Scientist: A phenylalanine sits among charged side chains at this site on a bacterial HTH cro/C1-type domain-containing protein. The binder is a nanobody, numbered sequentially along its chain.

The target sequence is: MSKPEQDKLRKQFTRKLAIHLRSVREEKGLTQEDLAFKAGINTAYYSHLERGVYSPTMFVIWKIAEALKIDLENFMKGFDY

The starting nanobody is: QVQLQESGGGLVQAGGSLRLSCAASGTIYSIVGMGWYRQAPGKERELVAGITSDGSTAYADSVKGRFTISRDNAKNTVYLQMNSLKPEDTAVYYCAVPQRPRGGGFGIDEYWGQGTQVTVSS

Backbone model:
Amino acid sequence: MSKPEQDKLRKQFTRKLAIHLRSVREEKGLTQEDLAFKAGINTAYYSHLERGVYSPTMFVIWKIAEALKIDLENFMKGFDY
Amino acid sequence: QVQLQESGGGLVQAGGSLRLSCAASGTIYSIVGMGWYRQAPGKERELVAGITSDGSTAYADSVKGRFTISRDNAKNTVYLQMNSLKPEDTAVYYCAVPQRPRGGGFGIDEYWGQGTQVTVSS
């Protein structure tokens, strides 16, 4: 796979993850600020995650799942990638 | 388990200032952050300001530029300086402390203060 093709796949994955993060947060009734605070994450950084600007590490995803009070398995079940 | 002692609420005229304090004690393992929520009658509880263990801050849009959160890590104490108070700031203010469970279990335990009334008169 070429570098341009890898970059395209990375952007597509990041966008889908951003949509999923927003969907789960809104289902739980939390604002971006509320979720970021409970997860111990910088609020501006979290906002960029939901806009598809950054790909989070699995550690960041784990912290978000903790704050949402769902286990990581259930968080990922709803992720359509 | 975790006890939260809040202080600093009360009655103040519009344009005035108050400083809230919240000290956490008891069984403290791994505090994720400390912050303040508020609930006005007939409204849902909302985050006012929070500070994470790494020092990142969050504010509700309605309080930006007027409220300042700070933390003394050695005392496990969070402070909320509330300036330029408005009648719309009238609410019960709750200290909130999310903490990881002891022993590395999954989840976040949320501890809440009893609440302190803030009333801003015209």
């Amino acid at each position: 796979m070429s570098k341009p093709e890898q970059d395209k796949l990375r952007k597509q994955f990041t966008r889908k993850l951003a949509i999923h993060l927003r969907s789960v947060r809104e289902e739980k009734g939390l604002t971006q600020e509320d979720l970021a605070f409970k997860a111990g994450i910088n609020t501006a950084y979290y906002s960029h995650l939901e806009r598809g600007v950054y790909s989070p590490t699995m550690f960041v995803i784990w912290k978000i799942a903790e704050a949402l009070k769902i286990d990581l398995e259930n968080f990922m079940k709803g992720f359509d990638y | 388990q975790v006890q939260l002692q809040e202080s600093g609420g009360g009655l103040v005229q519009a344009g005035g200032s108050l400083r809230l304090s919240c000290a956490a004690s008891g069984t403290i393992y791994s505090i994720v952050g400390m912050g303040w929520y508020r609930q006005a009658p007939g409204k849902e509880r909302e985050l006012v300001a929070g500070i994470t263990s790494d020092g990142s801050t969050a504010y509700a849009d309605s309080v930006k530029g007027r409220f300042t959160i700070s933390r003394d890590n050695a005392k496990n104490t969070v402070y909320l300086q509330m300036n330029s108070l408005k009648p719309e700031d009238t609410a019960v203010y709750y200290c909130a402390v999310p903490q990881r469970p002891r022993g590395g279990g999954f989840g976040i335990d949320e501890y809440w203060g009893q609440g302190t009334q803030v009333t801003v008169s015209s």

Colleague: Every structure and effect on binding here is a prediction model's presumably reasonable guess, and none is measured.

Scientist: What comes of F to K at position 106, in the nanobody's CDR3?

Colleague: F106 lies against target W62, A65, E66, I70 and D71. The replacement is predicted to strengthen binding, so this variant becomes the parent sequence, on which further replacements are made. Lysine keeps only the D71 contact, where opposite charges may make up for the lost packing.

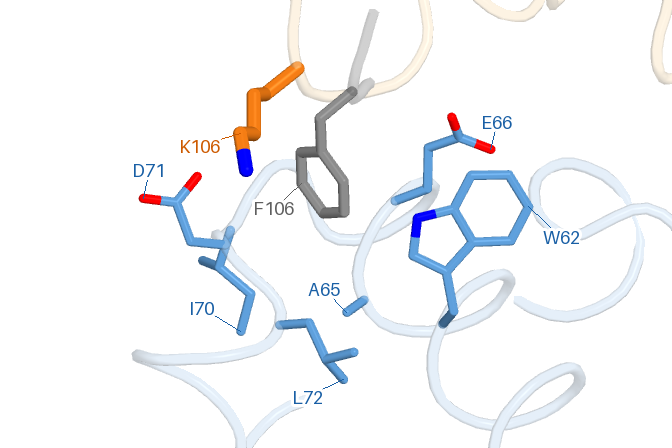
F to K at position 106 is shown with target W62, A65, E66, I70, D71 and L72, with the old side chain gray, the new one orange and the target blue. These views use one predicted model apiece and draw its polar contacts as dashes; a bond that most other predictions lack is treated as absent in the text.

Scientist: And S to N at position 56 with A to N at position 58, in CDR2?

Colleague: S56 grazes target N42, and A58 grazes target T43. Predicted affinity is about the same, so the parent sequence stays. N56 rests against N42 and N58 hydrogen-bonds to T43, perhaps only trading away similar interactions with water.

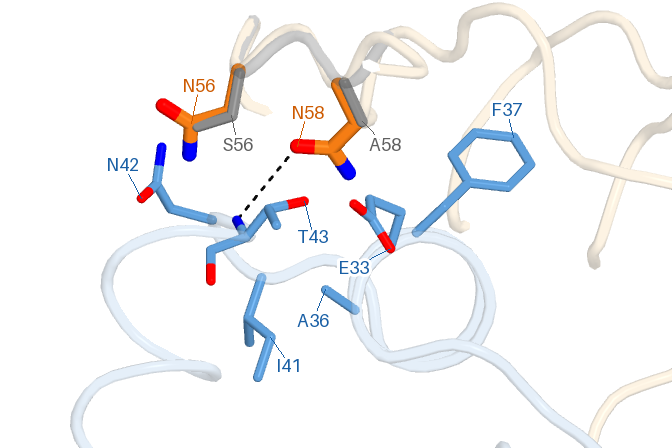
S to N at position 56 and A to N at position 58 appear near target N42 and T43.

Scientist: What about V to I at position 32, in CDR1, with T to F at position 52, in CDR2?

Colleague: V32 skims target F37 through G40, while T52 sits against G40. This is a poorer predicted binder and is dropped. I32 meets target K38, and F52 reaches both F37 and G40. The added bulk may fit awkwardly, but the contacts don't explain the decline.

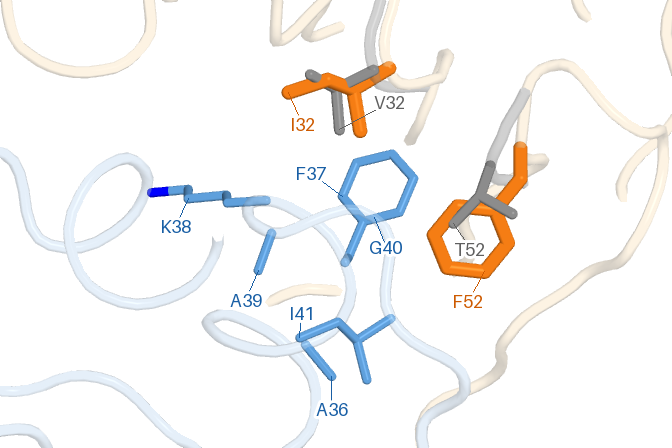
V to I at position 32 and T to F at position 52 are drawn with target F37, K38 and G40.

Scientist: How about S to D at position 56 with P to L at position 98, in CDR3?

Colleague: S56 only brushes target N42, and P98 leans on target F37. Predicted affinity increases, and both replacements enter the parent sequence. D56 hydrogen-bonds to N42, while L98 covers F37 and K38. Binder Y37 and G107 gain hydrogen bonds to target K38 and E66, respectively. Leucine plausibly suits the aromatic ring and lysine's hydrocarbon stem, though either replacement could be responsible.

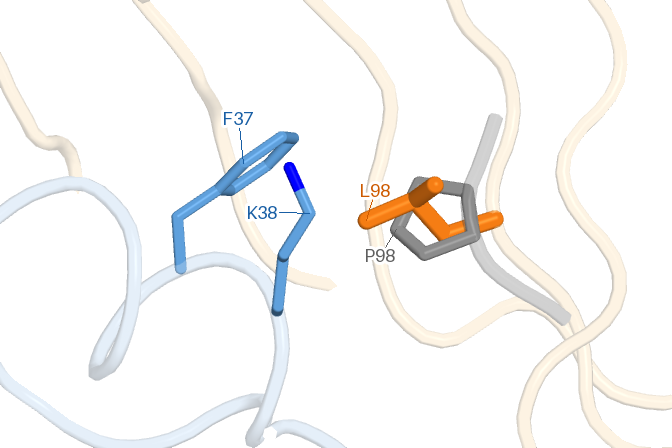
P to L at position 98 is shown beside target F37 and K38.

Scientist: Suppose we take V to I at position 32 with D to S at position 56?

Colleague: V32 lightly touches target F37 through G40, and D56 hydrogen-bonds to target N42. Predicted binding hardly changes, and the parent sequence stands. I32 remains peripheral, S56 loses the bond, and binder I108 picks up target A67. That suggests L98 matters more than D56 in the preceding gain.

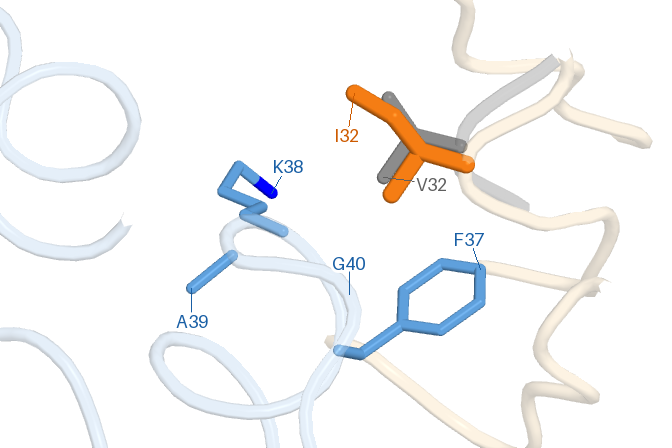
V to I at position 32 appears with target F37, K38, A39 and G40.

Scientist: What of G to E at position 33, in CDR1, with T to V at position 52?

Colleague: G33 just reaches target F37, and T52 rests on target G40. The pair is predicted to weaken binding greatly and is set aside. The nanobody cannot be placed reliably, so its new contacts are unknown. Glutamate may not fit where glycine does, but its effect can't be separated from valine's.

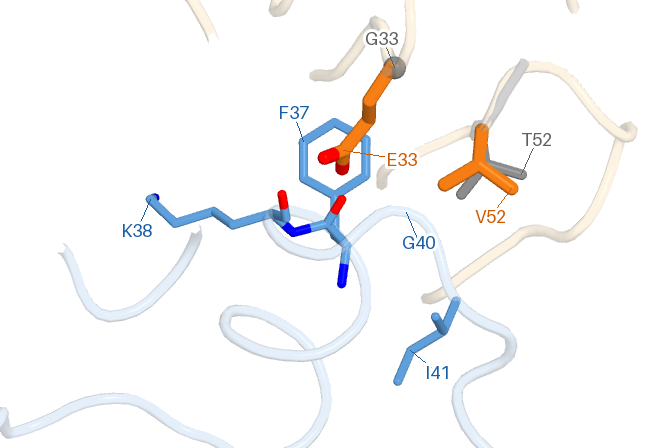
G to E at position 33 and T to V at position 52 are overlaid on the parent sequence's pose near target F37 and G40.

Scientist: And V to A at position 32 with Y to R at position 59, in CDR2?

Colleague: V32 skims target F37 through G40, and Y59 grazes target E33. Predicted affinity decreases sharply, so neither is kept. A32 has no lasting contact, and R59 still only grazes E33 despite its opposite charge. Binder T52 leaves G40, and the hydrogen bonds from binder Y37 to K38 and binder D56 to target N42 disappear, suggesting a wider shift.

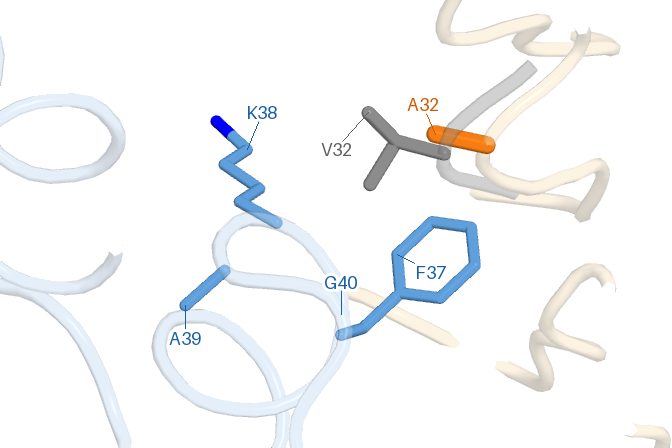
V to A at position 32 is drawn beside target F37 through G40.

Scientist: What does L to Q at position 98 do?

Colleague: L98 nestles against target F37 and K38. The variant is a far poorer predicted binder and is discarded. No dependable pose emerges, but a polar amide probably serves this patch less well than leucine's hydrocarbon.

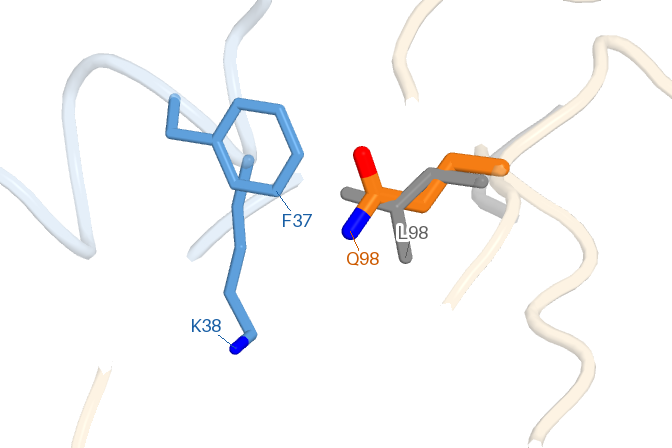
L to Q at position 98 is overlaid on the parent sequence's pose beside target F37 and K38.

Scientist: How does E to L at position 110, in CDR3, fare?

Colleague: E110 forms a salt bridge with target K69. Predicted affinity decreases steeply, so glutamate stays. Leucine merely brushes target K38 and cannot pair with a charge, which likely explains the loss.

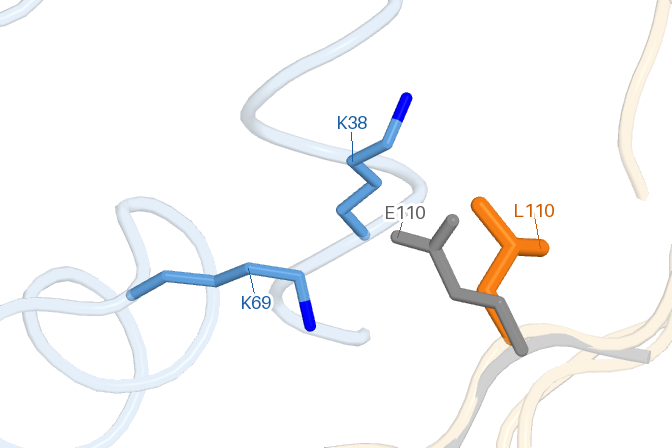
E to L at position 110 appears with target K38 and K69.

Scientist: What about D to E at position 56 with G to D at position 107, in CDR3?

Colleague: D56 hydrogen-bonds to target N42, as the G107 backbone does to target E66. Together the replacements are predicted to weaken binding severely, and the parent sequence is unchanged. E56 keeps its bond and D107 meets target K69, but binder K106 loses a salt bridge to target D71, and binder Y37 its bond to K38. A new acid near E66 and D71 might unsettle the loop.

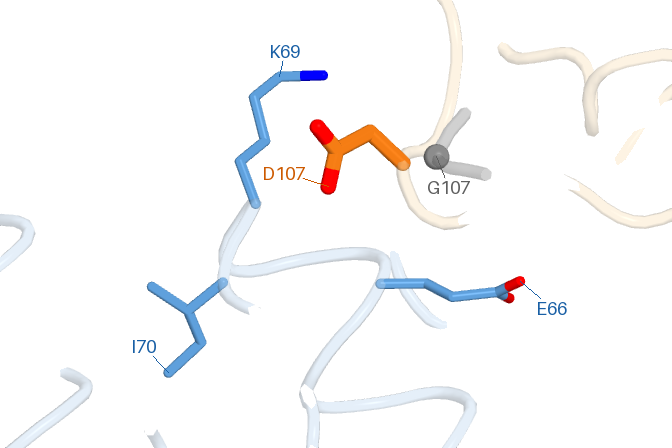
G to D at position 107 is shown with target E66, K69 and I70.

Scientist: And K to F at position 106, restoring the starting residue?

Colleague: K106 pairs with the charge of target D71. Predicted affinity holds roughly level, and lysine is retained. Phenylalanine regains target W62, A65, E66 and I70 while still touching D71. Broad packing and a salt bridge seem comparable here, so lysine's earlier advantage may depend on the surrounding sequence.

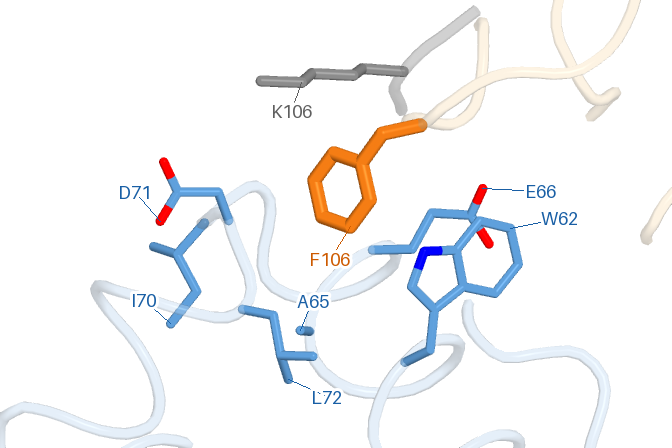
K to F at position 106 is drawn among target W62, A65, E66, I70 and D71.

Scientist: What happens with D to F at position 56?

Colleague: D56 lies against target N42 and hydrogen-bonds to it. The variant is about as good a predicted binder, leaving the parent sequence in place. The ring touches N42 without the bond, again suggesting that bond is dispensable.

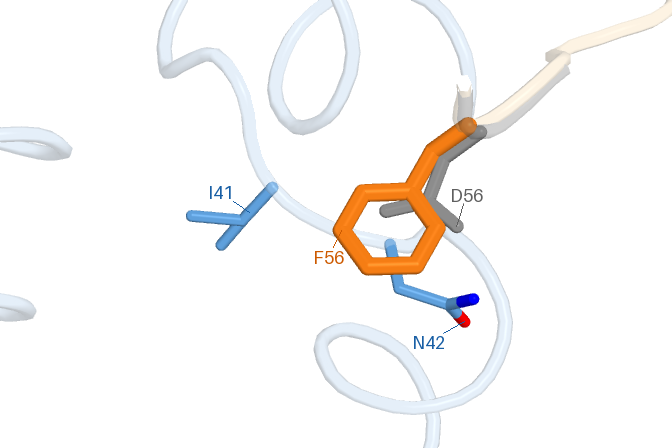
D to F at position 56 appears beside target I41 and N42.

Scientist: Then D to G at position 56 with T to Y at position 57?

Colleague: D56 has its bond to target N42, while T57 scarcely reaches target T43. There is a large decrease in predicted affinity, and both are dropped. G56 and Y57 only graze those same partners. Binder T52 gains target F37, but binder Y37 loses its K38 bond and binder L47 its contact with target D34. Flexible glycine beside bulky tyrosine may reshape CDR2.

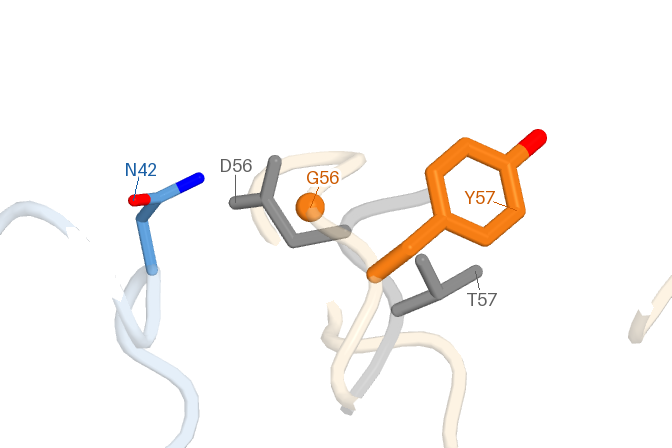
D to G at position 56 and T to Y at position 57 are shown with target N42.

Scientist: How about L to W at position 98?

Colleague: L98 sits on target F37 and K38. Tryptophan makes a much poorer predicted binder, so leucine remains. The pose is too uncertain to read contacts from, but the large ring is presumably more than this spot can hold.

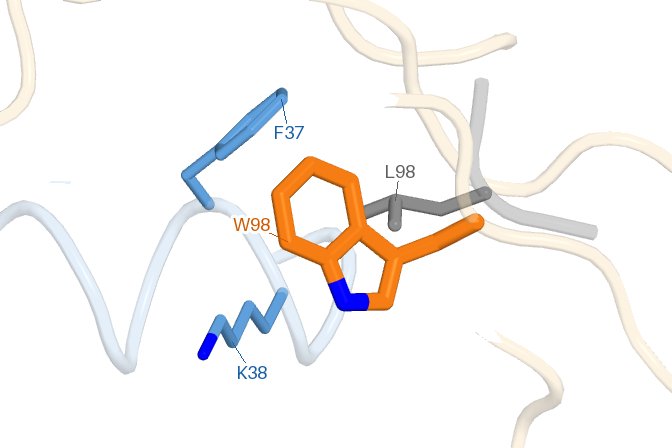
L to W at position 98 is overlaid on the parent sequence's pose with target F37 and K38.

Scientist: And L to I at position 98 with I to T at position 108?

Colleague: L98 covers target F37 and K38, and I108 lightly touches target K38, E66 and K69. This is predicted to weaken binding and is not carried forward. I98 keeps both partners, while T108 meets E66 and makes a backbone hydrogen bond to K69. Binder Y37 loses its K38 bond. Isoleucine's different branching or threonine's polarity could be the cost, but the contacts don't settle it.

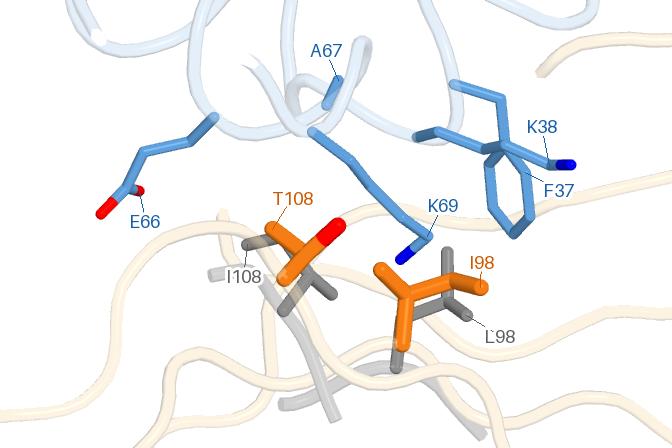
L to I at position 98 and I to T at position 108 appear with target F37, K38, E66 and K69.

Scientist: What comes of V to I at position 32 with G to F at position 107?

Colleague: V32 skims target F37 through G40, and the G107 backbone bonds to target E66. The variant is a better predicted binder and becomes the parent sequence. I32 stays marginal, whereas F107 spreads over target K69, I70 and D71. Binder P101 meets E66, and binder I108 gains K38 and a backbone bond with E66, although binder Y37 loses its K38 bond. The ring's packing is the likelier cause, but no variant tests it alone.

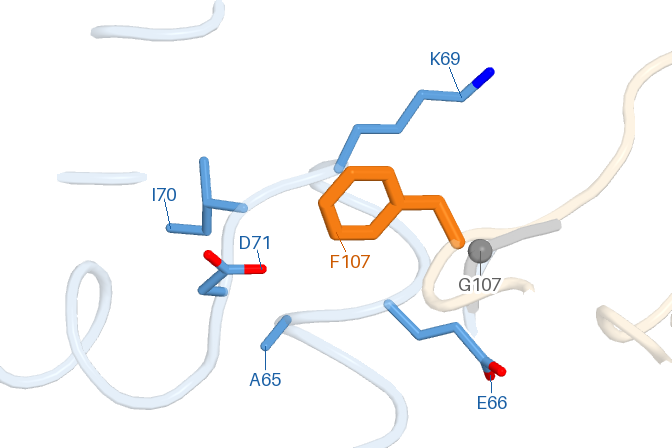
G to F at position 107 is drawn with target E66, K69, I70 and D71.

Scientist: Which design is best overall?

Colleague: That one, a far better predicted binder than the start, with moderate confidence in its interface. It carries I32, D56, L98, K106 and F107: QVQLQESGGGLVQAGGSLRLSCAASGTIYSIIGMGWYRQAPGKERELVAGITSDGDTAYADSVKGRFTISRDNAKNTVYLQMNSLKPEDTAVYYCAVLQRPRGGGKFIDEYWGQGTQVTVSS

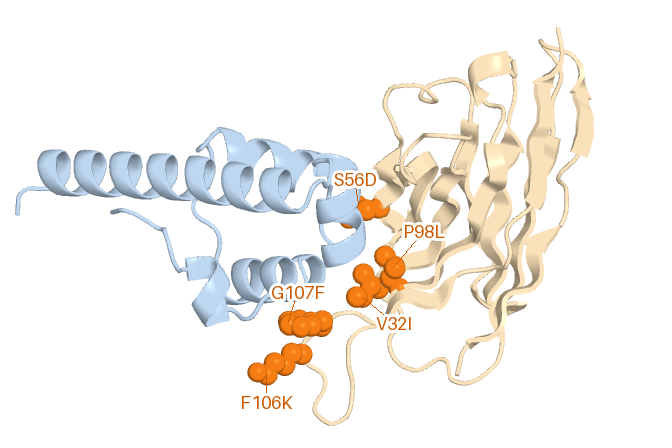
The whole final complex shows the target in pale blue and the binder in pale orange, with side chains that differ from the start as orange spheres.

Scientist: So what does this target want from a binder?

Colleague: The predictions favor hydrophobic cover for target F37 and K38, from leucine at binder position 98 alongside framework Y37 and L47. They also favor an acid at binder position 110 facing target K38 and K69, and probably an aromatic ring at 107. Binder R100 pairs with target E66, though it is never varied. Position 106 accepts lysine or phenylalanine, and 56 tolerates several side chains.

They disfavor a polar or oversized residue at 98 and loss of the charge at 110. Less certainly, since these come from paired replacements, they argue against an acid at 107, added bulk at 33, 52 or 57, and alanine at 32 with arginine at 59.